# A nanobody interface with archaeal FAD synthase

The target is FAD synthase from Archaea.

Target sequence: MQTVMVAGTFDVLHKGHEFFLKEAKKHGTRLVVIVARDESVERFKGRKPLYSEQARVDALRKLGIADEAMLGHKGDIFEVIGEVKPDIICLGYDQRVGEEELAKELKRRNIPARVVRLPSHEPHIYKSSKLRPSSVP

Starting nanobody, numbered sequentially along the chain: QVQLVESGGGLVQAGGSLRLSCAASGFTVSDRAMYWYRQAPGKEREWVAAISSRVKRTEYADSVKGRFTISRDNAKNTVYLQMNSLKPEDTAVYYCYVTVGKKYWGQGTQVTVSA

This is the structural model for those sequences.
């Protein structure tokens, strides 16, 4: 069994999120989605998400693309990585985390996961960090 | 074929307890996250509890924290929901749910809590 992990806010689910999850799923047999806590989102993005962390997690569970969705930890992504023990961590096209920097830190922590950055589908429209009610093609 | 069969529902007075079971077939319960949802009359189906795959992580809706416990028995391929200190607002049909390539729901078990 090959476990793939992704992380993100997933505030208002849209086709870009579905594409991202489906692309991530191709890298393994089990996809785990880590949903950023409300507090973490506010700290990183400067504003609260539109939906609560529980609502965002539940929406992902009901979407049914991922095999598991769970809340992240309040500050250390490596704690949740150690808990999930993924074989592959997939990054979205526009996620700020450097692929090589993350891979180096995983090695330093003795975590045997590969890092893969996924392509984006229409990146100007489906960035999760920019979702507010808006026109979408 | 993936199947989920819930049992253990019934009528109970407020303050009472019930244990629900979700017998699974067609997959191994320890390999997948398993969820309990419930649907009260006239309401949307709402999440109640989750148990992670492969780790001992459980999560609960705020309305049931401290009263309900999700667990699994890998030998019986079964997930449980222990419900204590039941309240009339817990009255609902309870469903177990899993994703194994597709979404799978059980047929549900009725829980009725009388005042």
């Amino acid at each position: 069994m090959q476990t793939v992990m992704v992380a993100g806010t997933f505030d208002v689910l849209h086709k870009g999120h579905e594409f991202f999850l489906k692309e991530a799923k191709k890298h393994g047999t089990r996809l785990v989605v880590i949903v950023a806590r409300d507090e973490s989102v506010e700290r990183f993005k400067g504003r609260k998400p539109l939906y609560s962390e529980q609502a965002r997690v539940d929406a992902l569970r009901k979407l049914g693309i991922a095999d598991e969705a769970m809340l992240g930890h309040k500050g250390d992504i490596f704690e949740v990585i150690g808990e999930v023990k993924p074989d592959i961590i997939c990054l979205g096209y526009d996620q700020r985390v450097g692929e090589e920097e993350l891979a180096k830190e995983l090695k330093r922590r003795n975590i045997p996961a590969r890092v893969v950055r996924l392509p984006s589908h229409e990146p100007h429209i489906y960035k999760s960090s920019k979702l507010r009610p808006s026109s979408v093609p | 074929q993936v199947q989920l069969v819930e049992s253990g529902g019934g009528l109970v007075q407020a303050g009472g307890s019930l244990r629900l079971s979700c017998a699974a077939s067609g997959f191994t319960v320890s390999d997948r996250a398993m969820y309990w949802y419930r649907q009260a009359p006239g309401k949307e189906r709402e999440w109640v509890a989750a148990i992670s795959s492969r780790v001992k992580r459980t999560e609960y809706a705020d309305s049931v924290k401290g009263r309900f416990t999700i667990s699994r028995d890998n030998a019986k391929n079964t997930v449980y929901l222990q419900m204590n200190s039941l309240k009339p607002e817990d009255t609902a049909v309870y469903y177990c749910y899993v994703t194994v390539g597709k979404k799978y729901w059980g047929q549900g078990t009725q829980v009725t809590v009388s005042a």

All structures here are computed, and every gain, loss or tie is likewise an estimate, not a measurement.

## CDR1 and CDR2, from target Met1 to Glu83

The first variant changes the nanobody's Asp31 to Val in CDR1, an edit predicted to boost binding. Both side chains pack against the target's Met1, so the contacts alone do not explain the gain. One possibility is that it helps to remove a negative charge from a loop that sits against the target's Asp67 and Glu68. This variant becomes the reference, the best design so far, on which further edits are made.

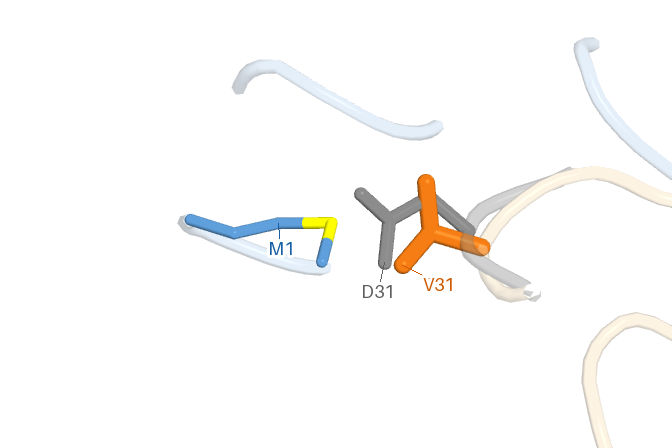
Asp31 to Val beside target Met1, with the old side chain in gray, the new one in orange and target residues in blue. These views use one predicted model apiece and draw its polar contacts as dashes; the text follows the consensus of the predictions, so the two can differ.

With Arg57 to Gln in CDR2, the modelled interface deteriorates sharply. The arginine packs on the target's Met70, hydrogen-bonds to the backbone of Leu71 and forms a salt bridge with Glu83. Glutamine, shorter and uncharged, only grazes Met70 and Glu83. Arginine's interactions appear to be worth much more than any cost of lying near the target's positively charged Arg37. The reference keeps Arg57.

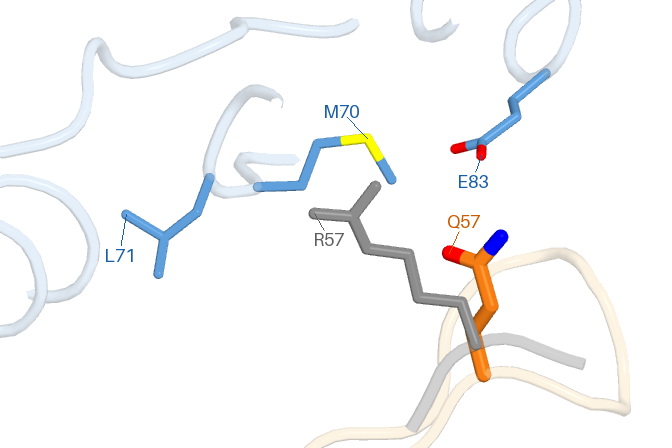
Arg57 to Gln, with target Met70, Leu71 and Glu83.

Back in CDR1, Arg32 to Pro is predicted to be deleterious. Arg32 makes a salt bridge with the target's Asp67, whereas proline finds no lasting contact, and the neighboring Val31 loses its packing on Met1. The missing charge pair is a likely cause, and proline's constrained backbone may also reshape the loop. The edit is dropped.

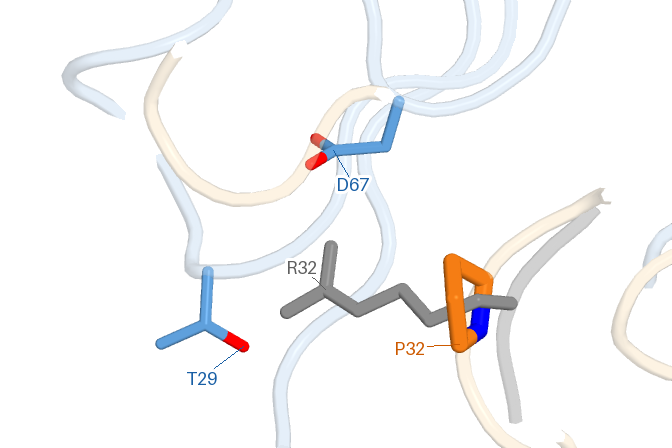
Arg32 to Pro, with target Thr29 and Asp67.

Ser53 to Arg, in CDR2, is computed to be unfavorable. The small serine hydrogen-bonds to the target's Arg30 and Glu68. Arginine gives up those bonds and packs against Arg30, putting like charges together. Nearby, the backbone of the nanobody's Val31 gains a hydrogen bond to Arg30, and its Arg32 comes close to that residue, while its Arg54 and Arg57 no longer sit near target arginines. The net loss suggests that this spot suits a compact hydrogen-bonding group better than a bulky cation. Ser53 stays.

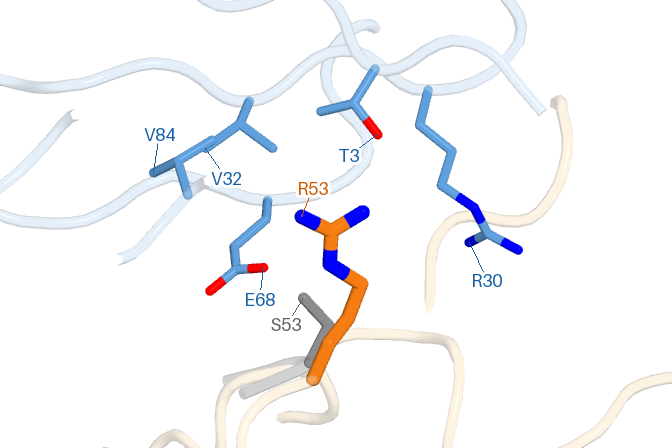
Ser53 to Arg, with target residues including Arg30 and Glu68.

## CDR3 at the Arg61 helix, and CDR2 at Glu83

Changing Tyr97 to Glu in CDR3 brings a large predicted loss. The tyrosine packs against the target's Arg61, in a helix, and hydrogen-bonds to its backbone. Glutamate might seem a natural partner for an arginine, but the variant cannot be placed on the target with confidence, so its contacts cannot be read. The likely problem is the loss of tyrosine's broad ring and hydroxyl. The reference is unchanged.

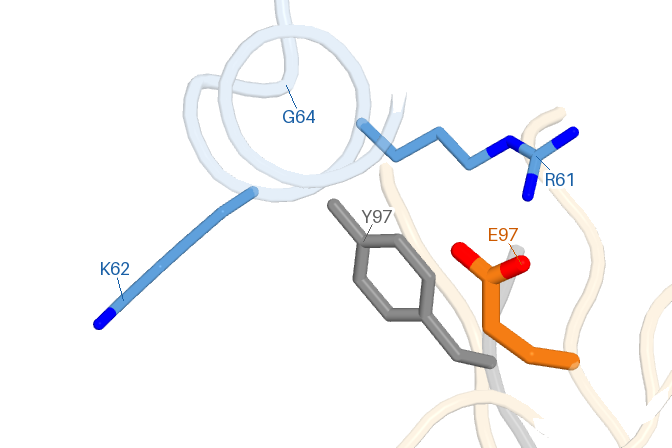
Tyr97 to Glu, with target Arg61, Lys62 and Gly64.

Arg57 to Lys, in CDR2, is predicted to diminish binding. Lysine keeps the positive charge but only brushes the target's Leu71 and Glu83, without the salt bridge, the backbone hydrogen bond or the packing on Met70. The loss is smaller than with glutamine, so charge may count for something. Arginine's longer reach and flat guanidinium group, which donates hydrogen bonds in several directions, seem to supply the rest. Arg57 is retained.

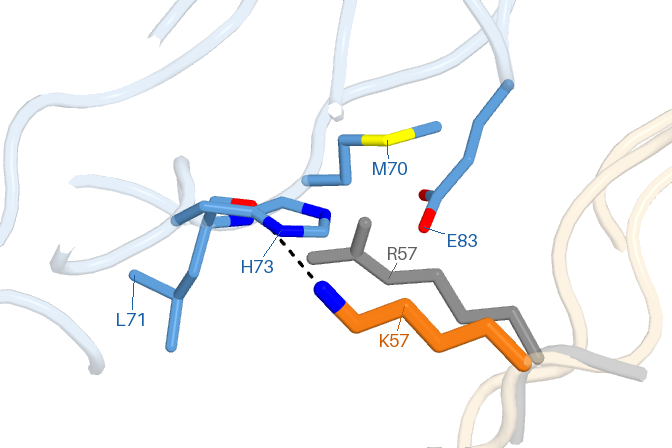
Arg57 to Lys, with target Met70, Leu71, His73 and Glu83.

In CDR3, Lys103 to Val is computed to be strongly unfavorable. The lysine hydrogen-bonds to the backbone of the target's Lys62 and packs on Gly64, where the helix gives way to a loop. Backbone carbonyls at the end of a helix are often good partners for a positive amine. Valine is short and has no side-chain donor, and it makes only glancing contact with Arg61, Lys62 and Gly64. The nanobody's framework Tyr37 also loses its packing on Lys62, suggesting a wider loosening. The edit is not carried forward.

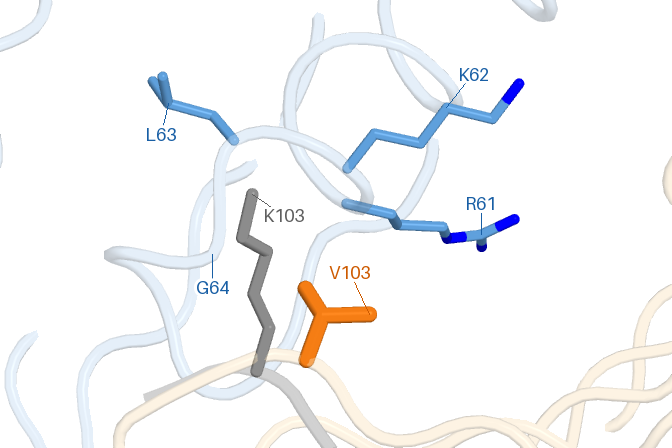
Lys103 to Val, with target Arg61, Lys62, Leu63 and Gly64.

When Tyr97 goes to Ile, the modelled interface deteriorates badly. As with glutamate, no reliable binding arrangement emerges to replace the one in which tyrosine packs on the target's Arg61 and bonds to its backbone. Hydrophobic bulk alone seems insufficient, although these variants do not separate the value of the ring from that of the hydroxyl. Tyr97 remains.

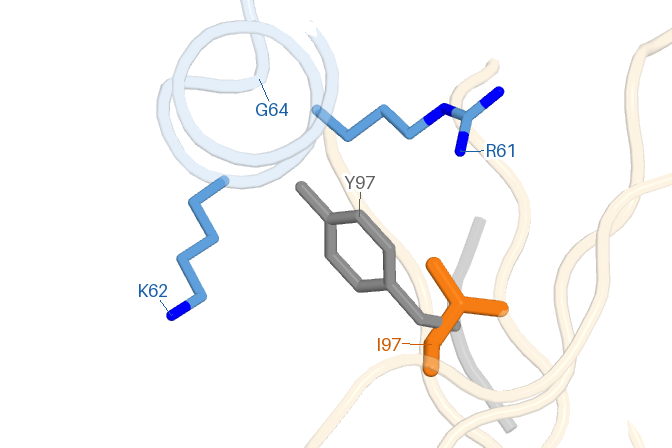
Tyr97 to Ile, with target Arg61, Lys62 and Gly64.

## Around target Met70 and the Gly64 loop

Ser52 to Ala, in CDR2, gives a predicted loss. In the reference, the serine is only in marginal contact with the target's Glu68 and Met70. Alanine packs on Met70, as the nanobody's Ala50 and Glu59 now do, and Glu59 gains a hydrogen bond to the backbone of Leu71. Meanwhile, Thr99 in CDR3 loses its packing on the target's Gly64. The contacts give no clear explanation, though the nanobody may be shifting toward Met70 at the expense of CDR3. The serine is kept.

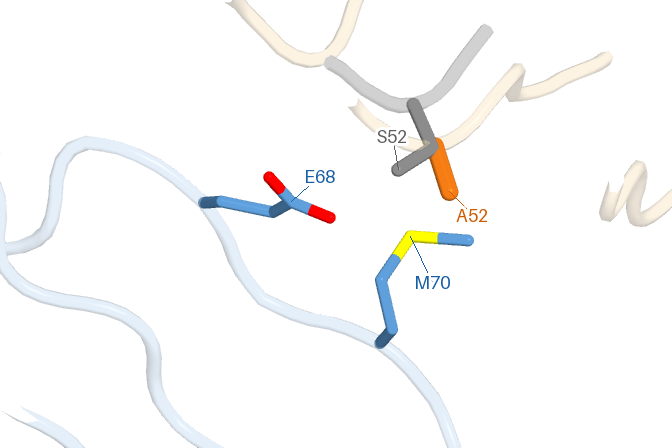
Ser52 to Ala, with target Glu68 and Met70.

Thr99 to Val, in CDR3, is predicted to be beneficial. The two side chains have nearly the same branched shape, and both pack on the target's Gly64 and Asp67. With the partners unchanged, the gain plausibly comes from exchanging a hydroxyl for a methyl, which costs less to take out of water and press against the loop. The new reference carries both Val31 and Val99.

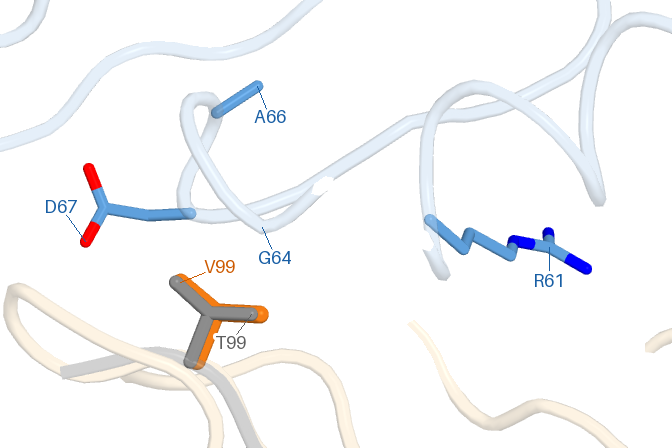
Thr99 to Val, with target Arg61, Gly64, Ala66 and Asp67.

At the same position, Val99 to Ser is predicted to diminish binding greatly. Serine forms hydrogen bonds to the backbone of the target's Gly64 and Ala66, but the packing on Gly64 and Asp67 is gone. Valine ranks above both threonine and serine, which suggests that filling this space with a branched, nonpolar group matters more than adding hydrogen bonds. Val99 stays in the reference.

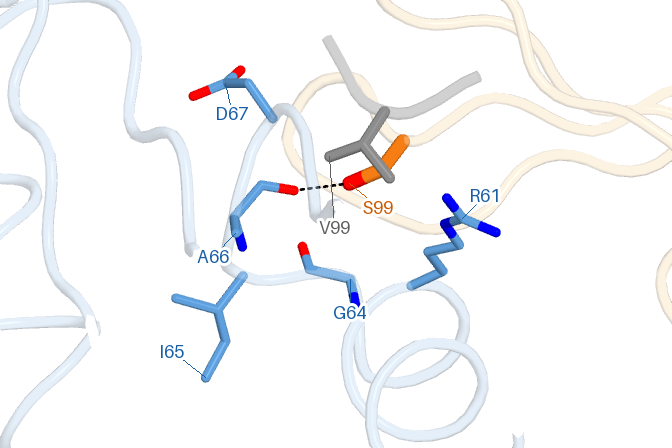
Val99 to Ser, with the target's Arg61 and its loop from Gly64 to Asp67.

## Target Arg61 and the Met1 edge

Tyr97 to Asp, in CDR3, is predicted to be highly deleterious. Aspartate holds no steady contact with the target, so tyrosine's packing and hydrogen bond at Arg61 are lost. The nanobody's Lys103 picks up a bond to the Arg61 backbone, but its framework loosens: Tyr37 loses its hydrogen bond to Asp58 and its packing on Lys62, and the Arg45 backbone no longer bonds to Lys62. Tyr97 thus appears to help seat its neighbors on the helix, and it is kept.

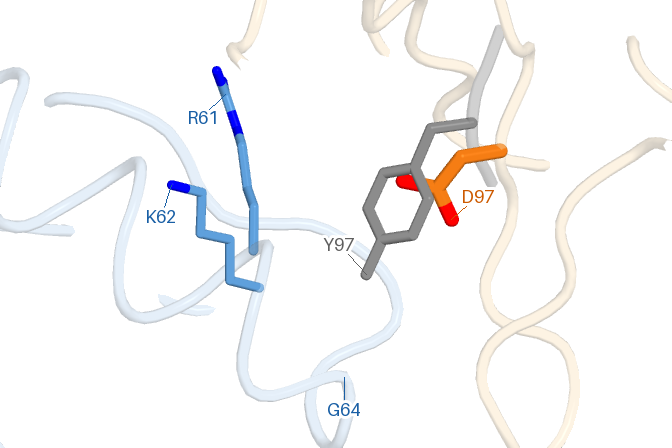
Tyr97 to Asp, with target Arg61, Lys62 and Gly64.

For Ala50 to Ile in CDR2, the predicted loss is large. Alanine hardly reaches the target's Arg61, while isoleucine packs against it. However, the nanobody's Tyr97 loses its own packing on Arg61, and its Tyr37 loses the hydrogen bond to Asp58. The larger side chain probably crowds the site and displaces more valuable interactions. The reference keeps Ala50.

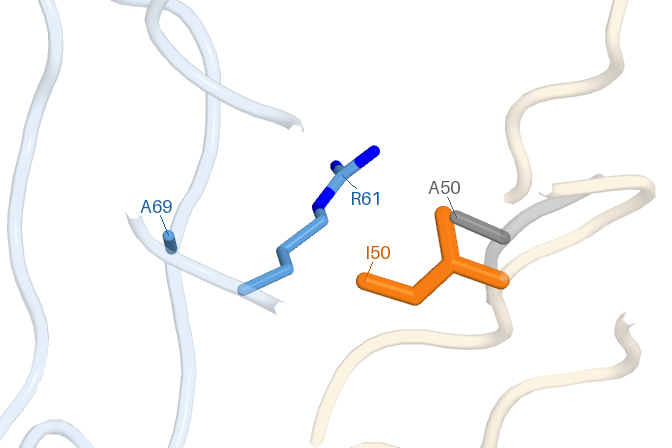
Ala50 to Ile, with target Arg61 and Ala69.

The charge reversal Glu59 to Lys, also in CDR2, is computed to be very unfavorable. Glutamate forms a salt bridge with the target's Arg61, whereas lysine settles on no target residue. The nanobody's Tyr35 also loses its hydrogen bond to the backbone of Ala69. Replacing an attraction with a possible repulsion likely unsettles this whole patch, and the edit is discarded.

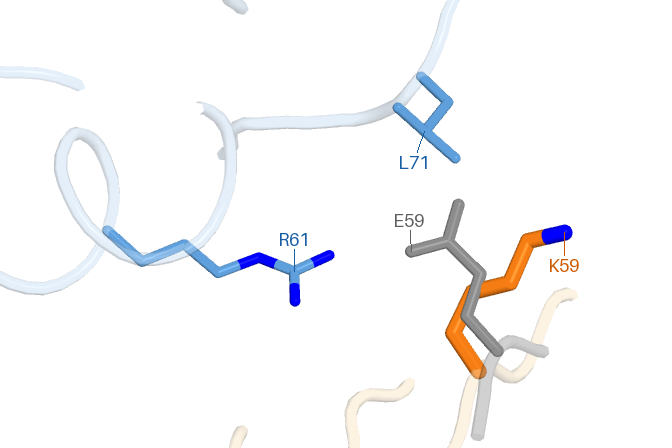
Glu59 to Lys, with target Arg61 and Leu71.

Val31 to Ala, in CDR1, is predicted to be about neutral. Alanine gives up the packing on the target's Met1 and has only a faint contact with Arg30. That packing therefore seems to contribute little, and the earlier gain at this position may owe more to removing aspartate than to adding valine. The reference keeps Val31.

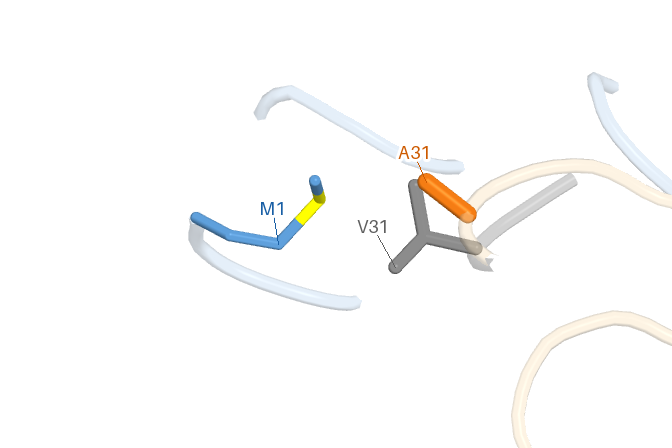
Val31 to Ala, with target Met1.

## The complex as a whole

The best design carries Asp31 to Val and Thr99 to Val. It is predicted to bind much better than the starting nanobody, and its interface is modelled with moderate confidence.

Final sequence: QVQLVESGGGLVQAGGSLRLSCAASGFTVSVRAMYWYRQAPGKEREWVAAISSRVKRTEYADSVKGRFTISRDNAKNTVYLQMNSLKPEDTAVYYCYVVVGKKYWGQGTQVTVSA

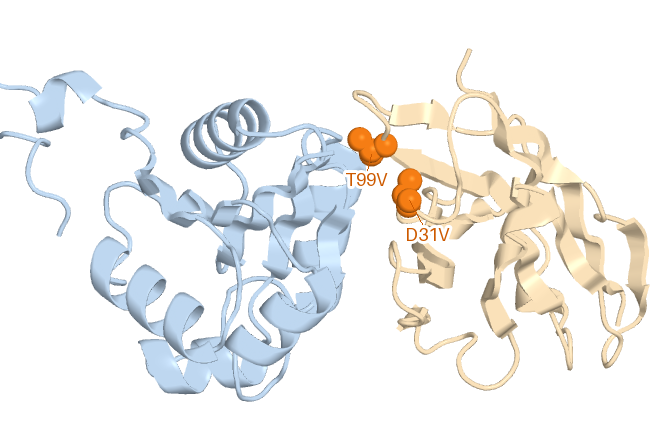
The final complex, with the target in pale blue, the nanobody in pale orange and the side chains that differ from the start as orange spheres.

## What the predictions favor against this target

The predictions center on the target's Arg61 and the helix around it. They favor a binder with tyrosine at 97 to pack on Arg61 and bond to its backbone, glutamate at 59 to pair with its charge, and a small residue at 50 to leave room. Lysine at 103 reaches the backbone at the helix end. The binder's Tyr35, Tyr37 and Arg45 were not edited, but their contacts disappear in several of the poorest variants.

Along the target's Gly64 loop and the strand after it, the models prefer valine at binder position 99, arginine at 32 opposite Asp67, and serine at 52 and 53. At 57, arginine spans Met70, Leu71 and Glu83 in a way that neither lysine nor glutamine reproduces. Position 31 is more tolerant, with valine and alanine doing about equally well.

The predictions disfavor acidic or aliphatic replacements for the binder's Tyr97, positive charge at 53 or 59 facing target arginines, and added bulk at 50. They also weigh against proline at 32, a short nonpolar residue at 103, and trading the packing at 99 for hydrogen bonds.